Interviewer: We start with an 81-residue minibinder against a head vertex assembly chaperone from unclassified Caudoviricetes.

The target sequence is MNLETFEETIHDQLTRLGGEVVSTVKPETRGYTVKLSVDSDMYDVTKFYTESDVATYSPQLVRAQVTNLYKALCQKVLDRNVGEGVLCLM

The starting design is SSNFRARFPRMTTEEVLREGREFLRRLREAVREGNTELAEEAQELLEALEAYIIREQKAGRDTSELLSLFEAVLMGRERLQ

Predicted complex (target, then binder):
Amino acid sequence: MNLETFEETIHDQLTRLGGEVVSTVKPETRGYTVKLSVDSDMYDVTKFYTESDVATYSPQLVRAQVTNLYKALCQKVLDRNVGEGVLCLM
Amino acid sequence: SSNFRARFPRMTTEEVLREGREFLRRLREAVREGNTELAEEAQELLEALEAYIIREQKAGRDTSELLSLFEAVLMGRERLQ
């Protein structure tokens, strides 16, 4: 897919998953770093995509990868807030 | 506790689907029982399946059934947590 479709795919999936998760897609020398974050970057997760990955991956695969990253972010928040009750991005 | 990551690269899509669907059956039963024991194995399966799907997409092969399986396993793992 092209970069615009890639960014839209990520954003739309995060909207469906809910929460106040912000995505950024940062250009690098040979690809893009995707970052999901909450609490003004207090918690984040990242995944690197090469130019080839963006060009060749289906939207369905990228949506599944974003869902997996989202769950990893939620787990990170839960791990850091043990004893404060259940704080989940979902 | 099979090593999905080591085995999947040597398997056909039909073999991967068969094993993944068998695991999905076990995972759905675990969800109904509230049993979280499969969570780590589900994560290993998701990683092996993702790598397999990426390889197949770059080769231009159809990954529709593999992606459906991946999504089902992901949803099942979510419900364990």
């Amino acid at each position: 897919m092209n970069l615009e479709t890639f960014e839209e795919t990520i954003h739309d999936q995060l909207t469906r998953l809910g929460g106040e998760v912000v995505s950024t897609v940062k250009p690098e020398t040979r690809g893009y770093t995707v970052k999901l974050s909450v609490d003004s970057d207090m918690y984040d997760v990242t995944k690197f995509y090469t130019e080839s990955d963006v060009a060749t991956y289906s939207p369905q695969l990228v949506r599944a990868q974003v869902t997996n990253l989202y769950k990893a972010l939620c787990q990170k928040v839960l791990d850091r807030n043990v004893g404060e009750g259940v704080l989940c991005l979902m | 506790s099979s090593n999905f990551r080591a085995r999947f690269p040597r398997m056909t899509t039909e073999e991967v689907l068969r094993e993944g669907r068998e695991f999905l059956r076990r995972l759905r039963e675990a969800v109904r029982e509230g049993n979280t024991e499969l969570a780590e194995e589900a994560q290993e399966l998701l990683e092996a399946l993702e790598a397999y799907i990426i390889r197949e997409q770059k080769a231009g092969r159809d990954t529709s059934e593999l992606l459906s399986l991946f999504e089902a396993v992901l949803m099942g793992r979510e419900r364990l947590q």

How does it sit?

Designer: Every structure and outcome here is a computed prediction, with no experiment to confirm it. The binder presents its third and fourth helices. From helix 3, E50 hydrogen-bonds to target Q65 and Q57 to target S58, I53 and I54 rest on target L61 and Y57 respectively, and K58 forms a salt bridge with target D53. Helix 4 runs along the target from Q60 to K71.

Interviewer: Call the best design so far the incumbent. Binder L67, in helix 4, lies against target Q60 and L61. Is L67H predicted to be an improvement?

Designer: No, a step backward, so leucine stays. The variant cannot be placed reliably on the target. A polar imidazole ring is probably a poorer partner for target L61 than an aliphatic side chain.

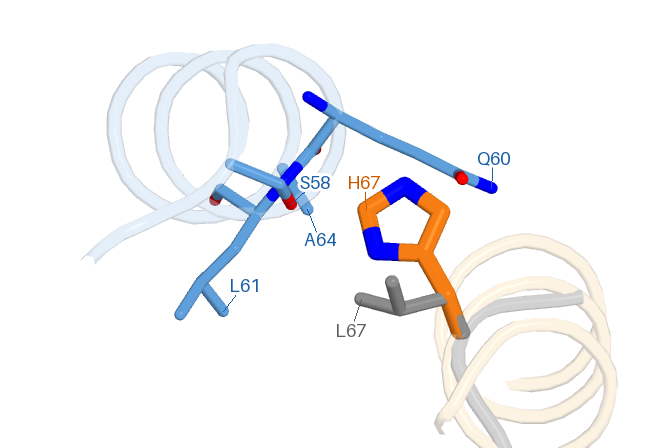
L67H laid onto the earlier pose near target S58, Q60, L61 and A64, with the old side chain gray, the new one orange and target residues blue. Throughout, dashed lines are the polar contacts of just the one model drawn; some don't hold up in repeat predictions, and the text doesn't count them.

Interviewer: Binder E50 hydrogen-bonds to target Q65. Is predicted binding worse or better with E50D?

Designer: Worse, and the swap is dropped. Its docking is uncertain, but aspartate carries the same charge on a chain one carbon shorter, so it may fall short of its partner.

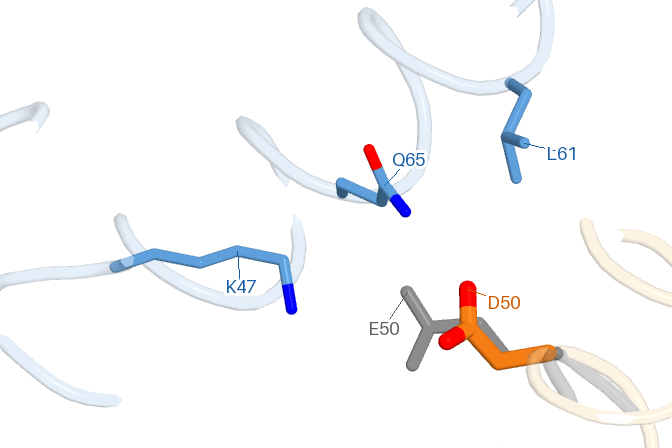
E50D laid onto the earlier pose, with target K47, L61 and Q65.

Interviewer: Binder L74, in helix 4, rests on target T67. Is L74I expected to bind more strongly than the incumbent?

Designer: Yes, far more strongly, and it becomes the incumbent. Yet I74 only grazes target A64, T67 and N68, and binder R77 loses a hydrogen bond to target N68. Branching nearer the backbone may fit better here, but the contacts don't explain so large a gain.

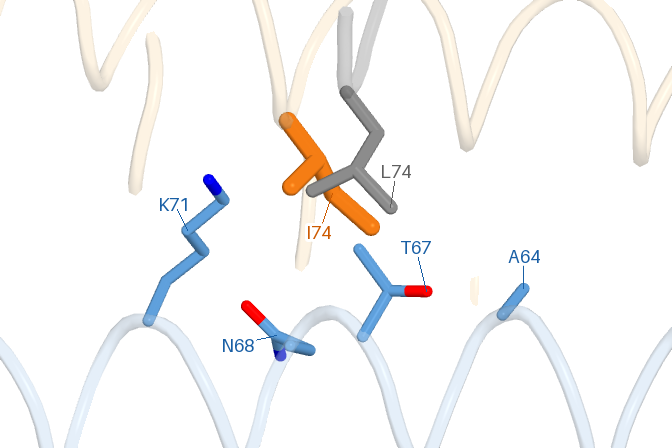
L74I beside target A64, T67, N68 and K71.

Interviewer: Take that lightly touching isoleucine. Does modelled binding survive I74Y intact?

Designer: No, it weakens sharply, and I74 stays. No dependable arrangement emerges. The phenol ring is probably too bulky for the space against the target helix.

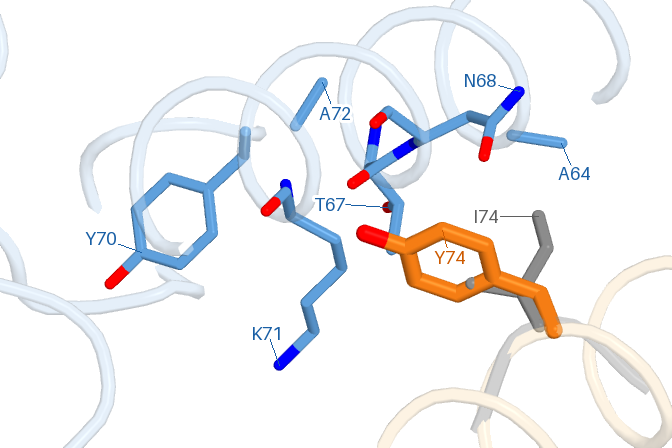
I74Y overlaid on the earlier pose, with target A64, T67, N68, Y70, K71 and A72.

Interviewer: One turn back, binder F70 covers target A64. Would F70V be predicted to bind less well?

Designer: Yes, much less well, so phenylalanine is kept. The variant's placement is unreliable. Alanine's tiny side chain leaves room for a broad ring to lie over it, and valine probably cannot fill that space.

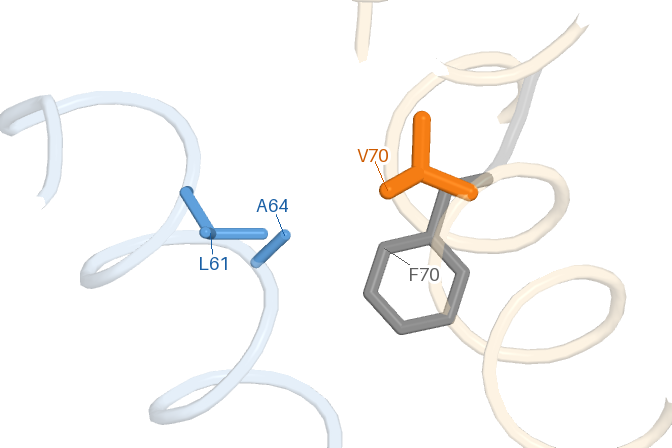
F70V with target L61 and A64.

Interviewer: Binder I54, in helix 3, leans on target Y57. Quick check on I54V: gain, loss, or wash?

Designer: A predicted gain, and V54 joins I74 in the incumbent. Valine still meets target Y57. The extra carbon of isoleucine seems unnecessary against that ring, though the unchanged contact doesn't reveal why removing it helps.

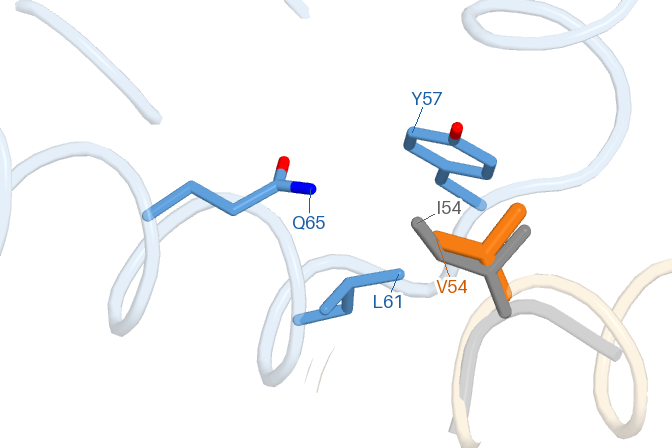
I54V with target Y57, L61 and Q65.

Interviewer: Binder S68, in helix 4, just brushes target Q60. Is S68L predicted to improve on the incumbent?

Designer: No, it is a large setback, and serine remains. There is no trustworthy complex to inspect. A bigger, greasy side chain may crowd the polar target Q60, even from a position that makes little contact.

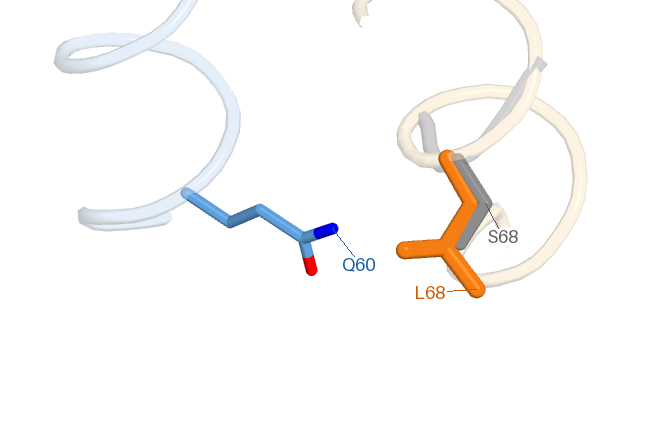
S68L laid onto the earlier pose beside target Q60.

Interviewer: Binder E71 starts out hydrogen-bonded to target Q60, but in the incumbent it only skims target Q60 and A64. Is binding computed to be worse or better with E71G?

Designer: Far worse, so E71 stays. The binder finds no clear seat. Glycine removes the side chain and makes the backbone more flexible, so the cost could come from a less stable helix 4 as well as lost surface.

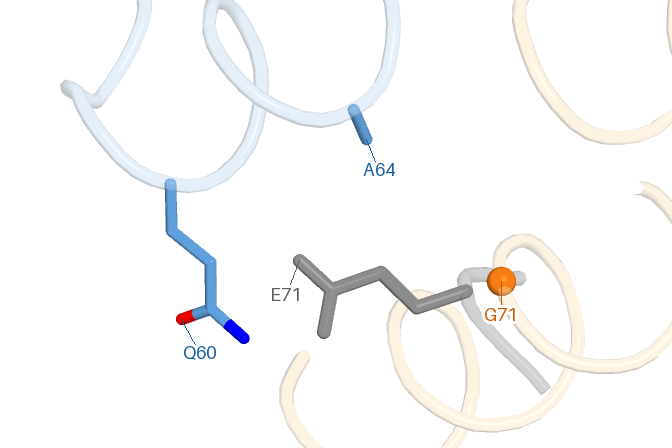
E71G with target Q60 and A64.

Interviewer: Binder L67 still lies against target Q60 and L61. Is L67I a stronger binder in the prediction?

Designer: Yes, much stronger, and the incumbent now carries I54V+L67I+L74I. Isoleucine keeps both partners, while contacts appear elsewhere: the backbone of binder S64 hydrogen-bonds to target Q60, binder E71 settles on target A64, and binder M75 meets target K71. I infer that a different shape with the same hydrophobic character, which histidine lacks, seats helix 4 better along its length.

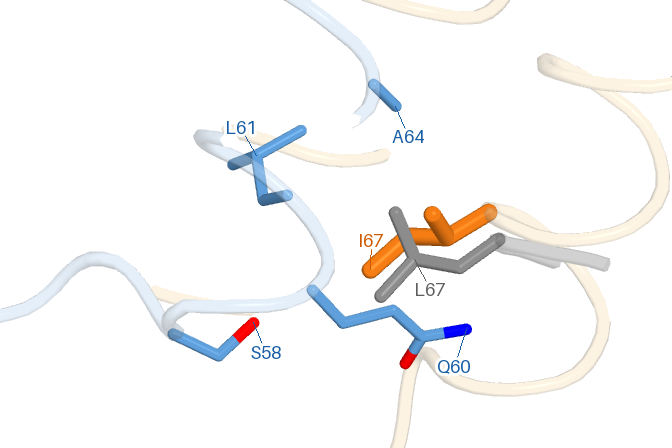
L67I with target S58, Q60, L61 and A64.

Interviewer: Binder S64 now has that backbone bond to target Q60. Does predicted binding survive S64H intact?

Designer: Yes, intact but about level, so the incumbent stands. Histidine keeps the backbone bond, and its side chain also hydrogen-bonds to target Q60 and lies against it. Those additions may only repay the cost of taking polar groups out of water.

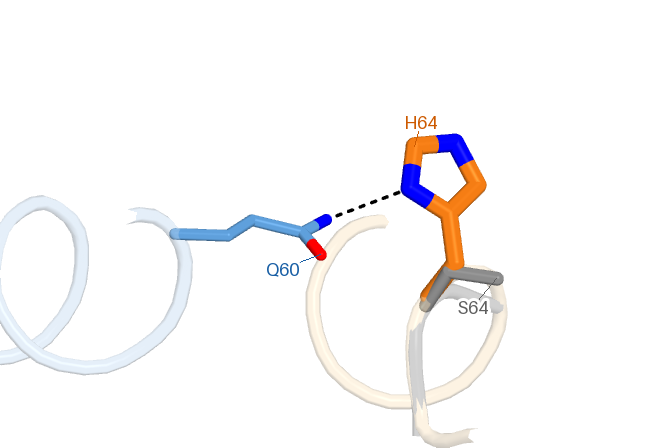
S64H beside target Q60.

Interviewer: In this incumbent, binder I74 presses against target N68. Would I74E be expected to bind less well?

Designer: Yes, far less well, and I74 is retained. Where the variant would sit is unclear. A carboxylate is probably costly to shelter here. Taken with leucine and tyrosine, this suggests a preference for a compact, nonpolar side chain branched near the backbone.

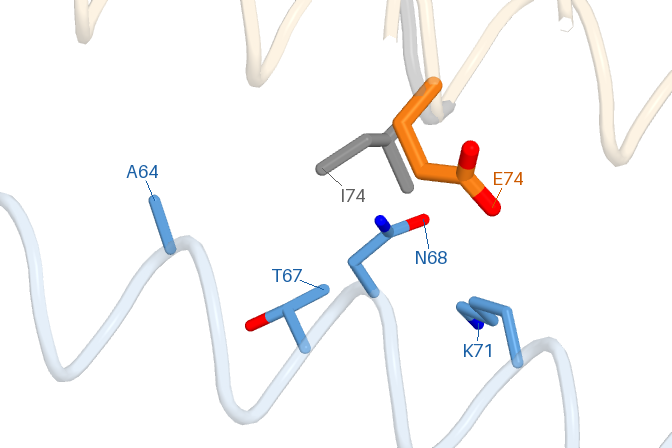
I74E overlaid on the earlier pose, with target A64, T67, N68 and K71.

Interviewer: Next door, binder M75 lies against target K71. Is M75E a gain, loss, or wash?

Designer: A predicted wash, so methionine stays. Glutamate makes no lasting contact with the target, despite the nearby positive lysine. The methionine contact apparently contributes little, and opposite charges need not pair just because they are close.

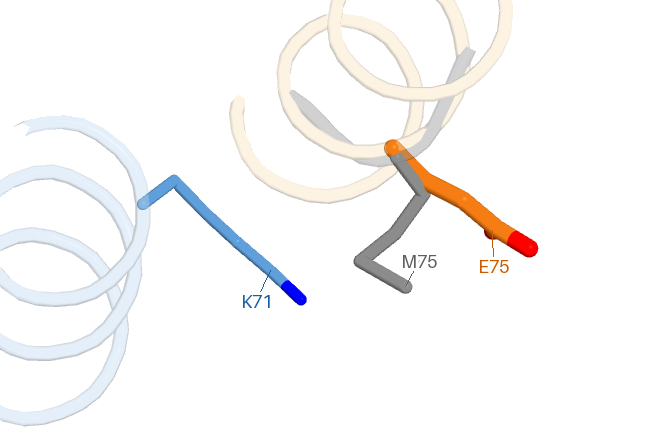
M75E beside target K71.

Interviewer: In helix 3, binder Q57 touches target Y57 and L61 and hydrogen-bonds to the backbone and side chain of target S58. Is Q57E a predicted improvement?

Designer: No, roughly equal, and Q57 remains. Glutamate keeps those hydrogen bonds and rests on target S58 and L61, though no longer on target Y57. Both amide and carboxylate can accept hydrogen bonds, which may be what matters here.

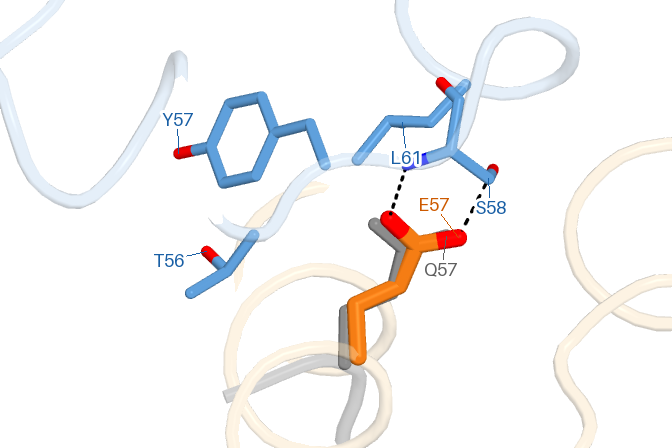
Q57E with target T56, Y57, S58 and L61.

Interviewer: Binder E50 now has a salt bridge to target K47 as well as its hydrogen bond to target Q65. Is modelled binding worse or better with E50Q?

Designer: Much worse, so glutamate stays. Glutamine preserves the bond to target Q65 but loses the salt bridge. With size nearly unchanged, this step points to charge, while E50D suggests that the charge also needs enough reach.

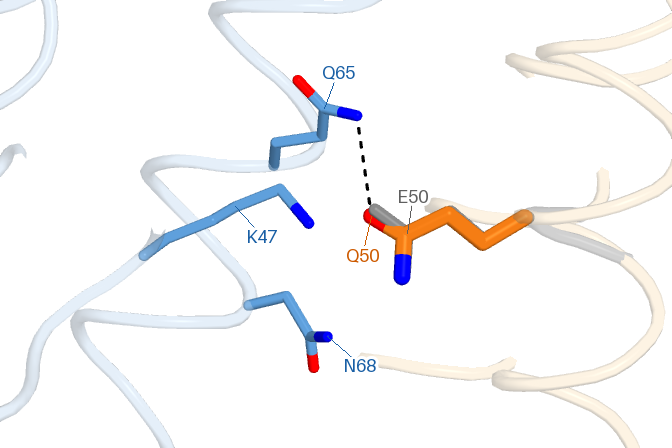
E50Q with target K47, Q65 and N68.

Interviewer: Binder S68 still makes glancing contact with target Q60. Is S68G computed to be stronger than the incumbent?

Designer: No, equivalent, and it isn't adopted. Glycine also brushes target Q60, and binder K58 picks up a contact with target T56. Set beside the leucine result, this suggests that smallness matters more here than serine's hydroxyl.

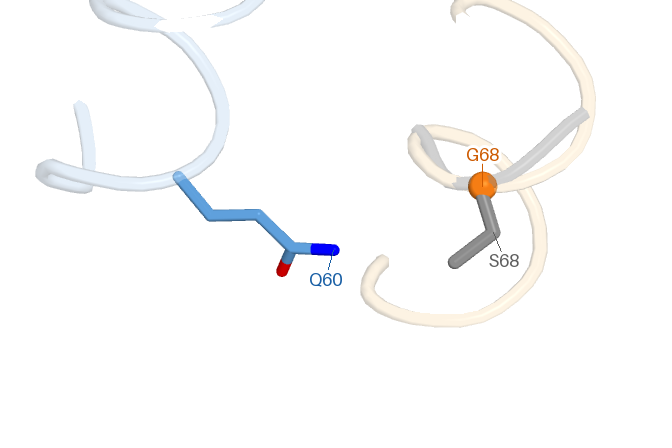
S68G beside target Q60.

Interviewer: Back to binder M75, resting on target K71. Does predicted binding come through M75W intact?

Designer: Yes, essentially unchanged, so M75 stays. Tryptophan spreads over target L17, T67 and K71, and binder K58 again gains target T56. Since glutamate, methionine and tryptophan fare alike, this is probably a tolerant edge where extra contact buys little.

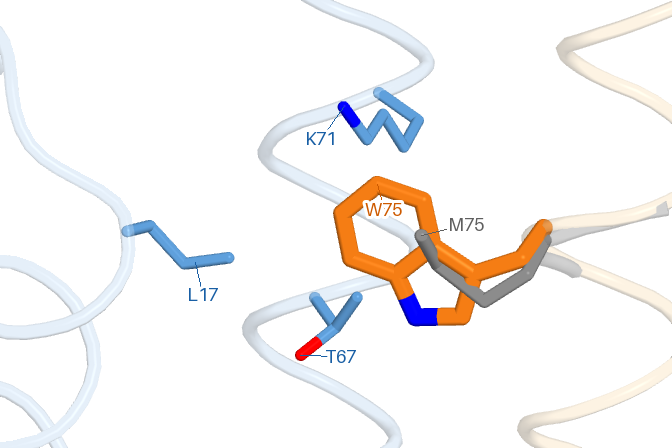
M75W with target L17, T67 and K71.

Interviewer: Binder E50 engages target K47 and Q65. Would E50F be expected to bind less well?

Designer: Yes, by a wide margin, and the incumbent holds. No convincing placement results. Phenylalanine can supply neither the salt bridge nor the hydrogen bond, which fits the apparent need for a long, acidic side chain.

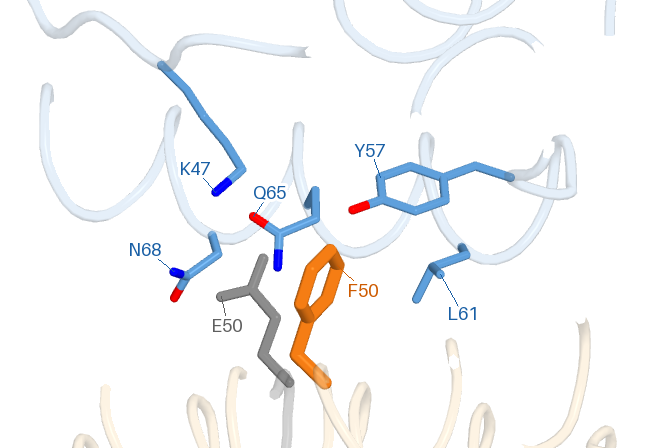
E50F laid onto the earlier pose, with target K47, Y57, L61, Q65 and N68.

Interviewer: Which design comes out best overall?

Designer: I54V+L67I+L74I, with a confidently modelled interface and far better predicted binding than the start.

Its sequence is SSNFRARFPRMTTEEVLREGREFLRRLREAVREGNTELAEEAQELLEALEAYIVREQKAGRDTSELISLFEAVIMGRERLQ

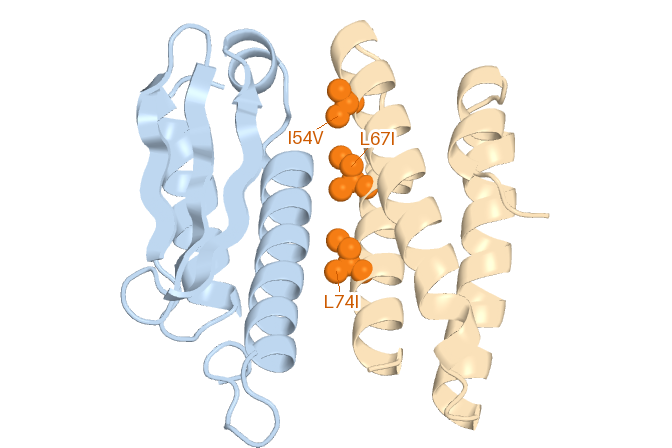
The whole final complex, with the target pale blue, the binder pale orange and the side chains changed by I54V+L67I+L74I as orange spheres.

Interviewer: What does this target want from a binder?

Designer: The predictions favor compact, beta-branched hydrophobic side chains on the binder: V54 against target Y57, I67 against target Q60 and L61, and I74 against target N68. They also favor the broad ring of binder F70 over target A64 and N68. Among polar contacts, binder E50 appears to need both length and negative charge to engage target K47 and Q65, while binder position 57 can meet target S58 with glutamine or glutamate. Binder I53 on target L61, and the salt bridges from binder K58 and E78 to target D53 and K71 respectively, belong to the interface too, but no swap tests them.

On the binder, the predictions favor keeping position 68 small and avoiding histidine at 67, valine at 70, glycine at 71, tyrosine or glutamate at 74, and a shorter or uncharged residue at 50. Positions 64 and 75 tolerate the swaps tried, but added contacts there bring no clear predicted gain. The gains come from small changes of shape in hydrophobic side chains that already face the target.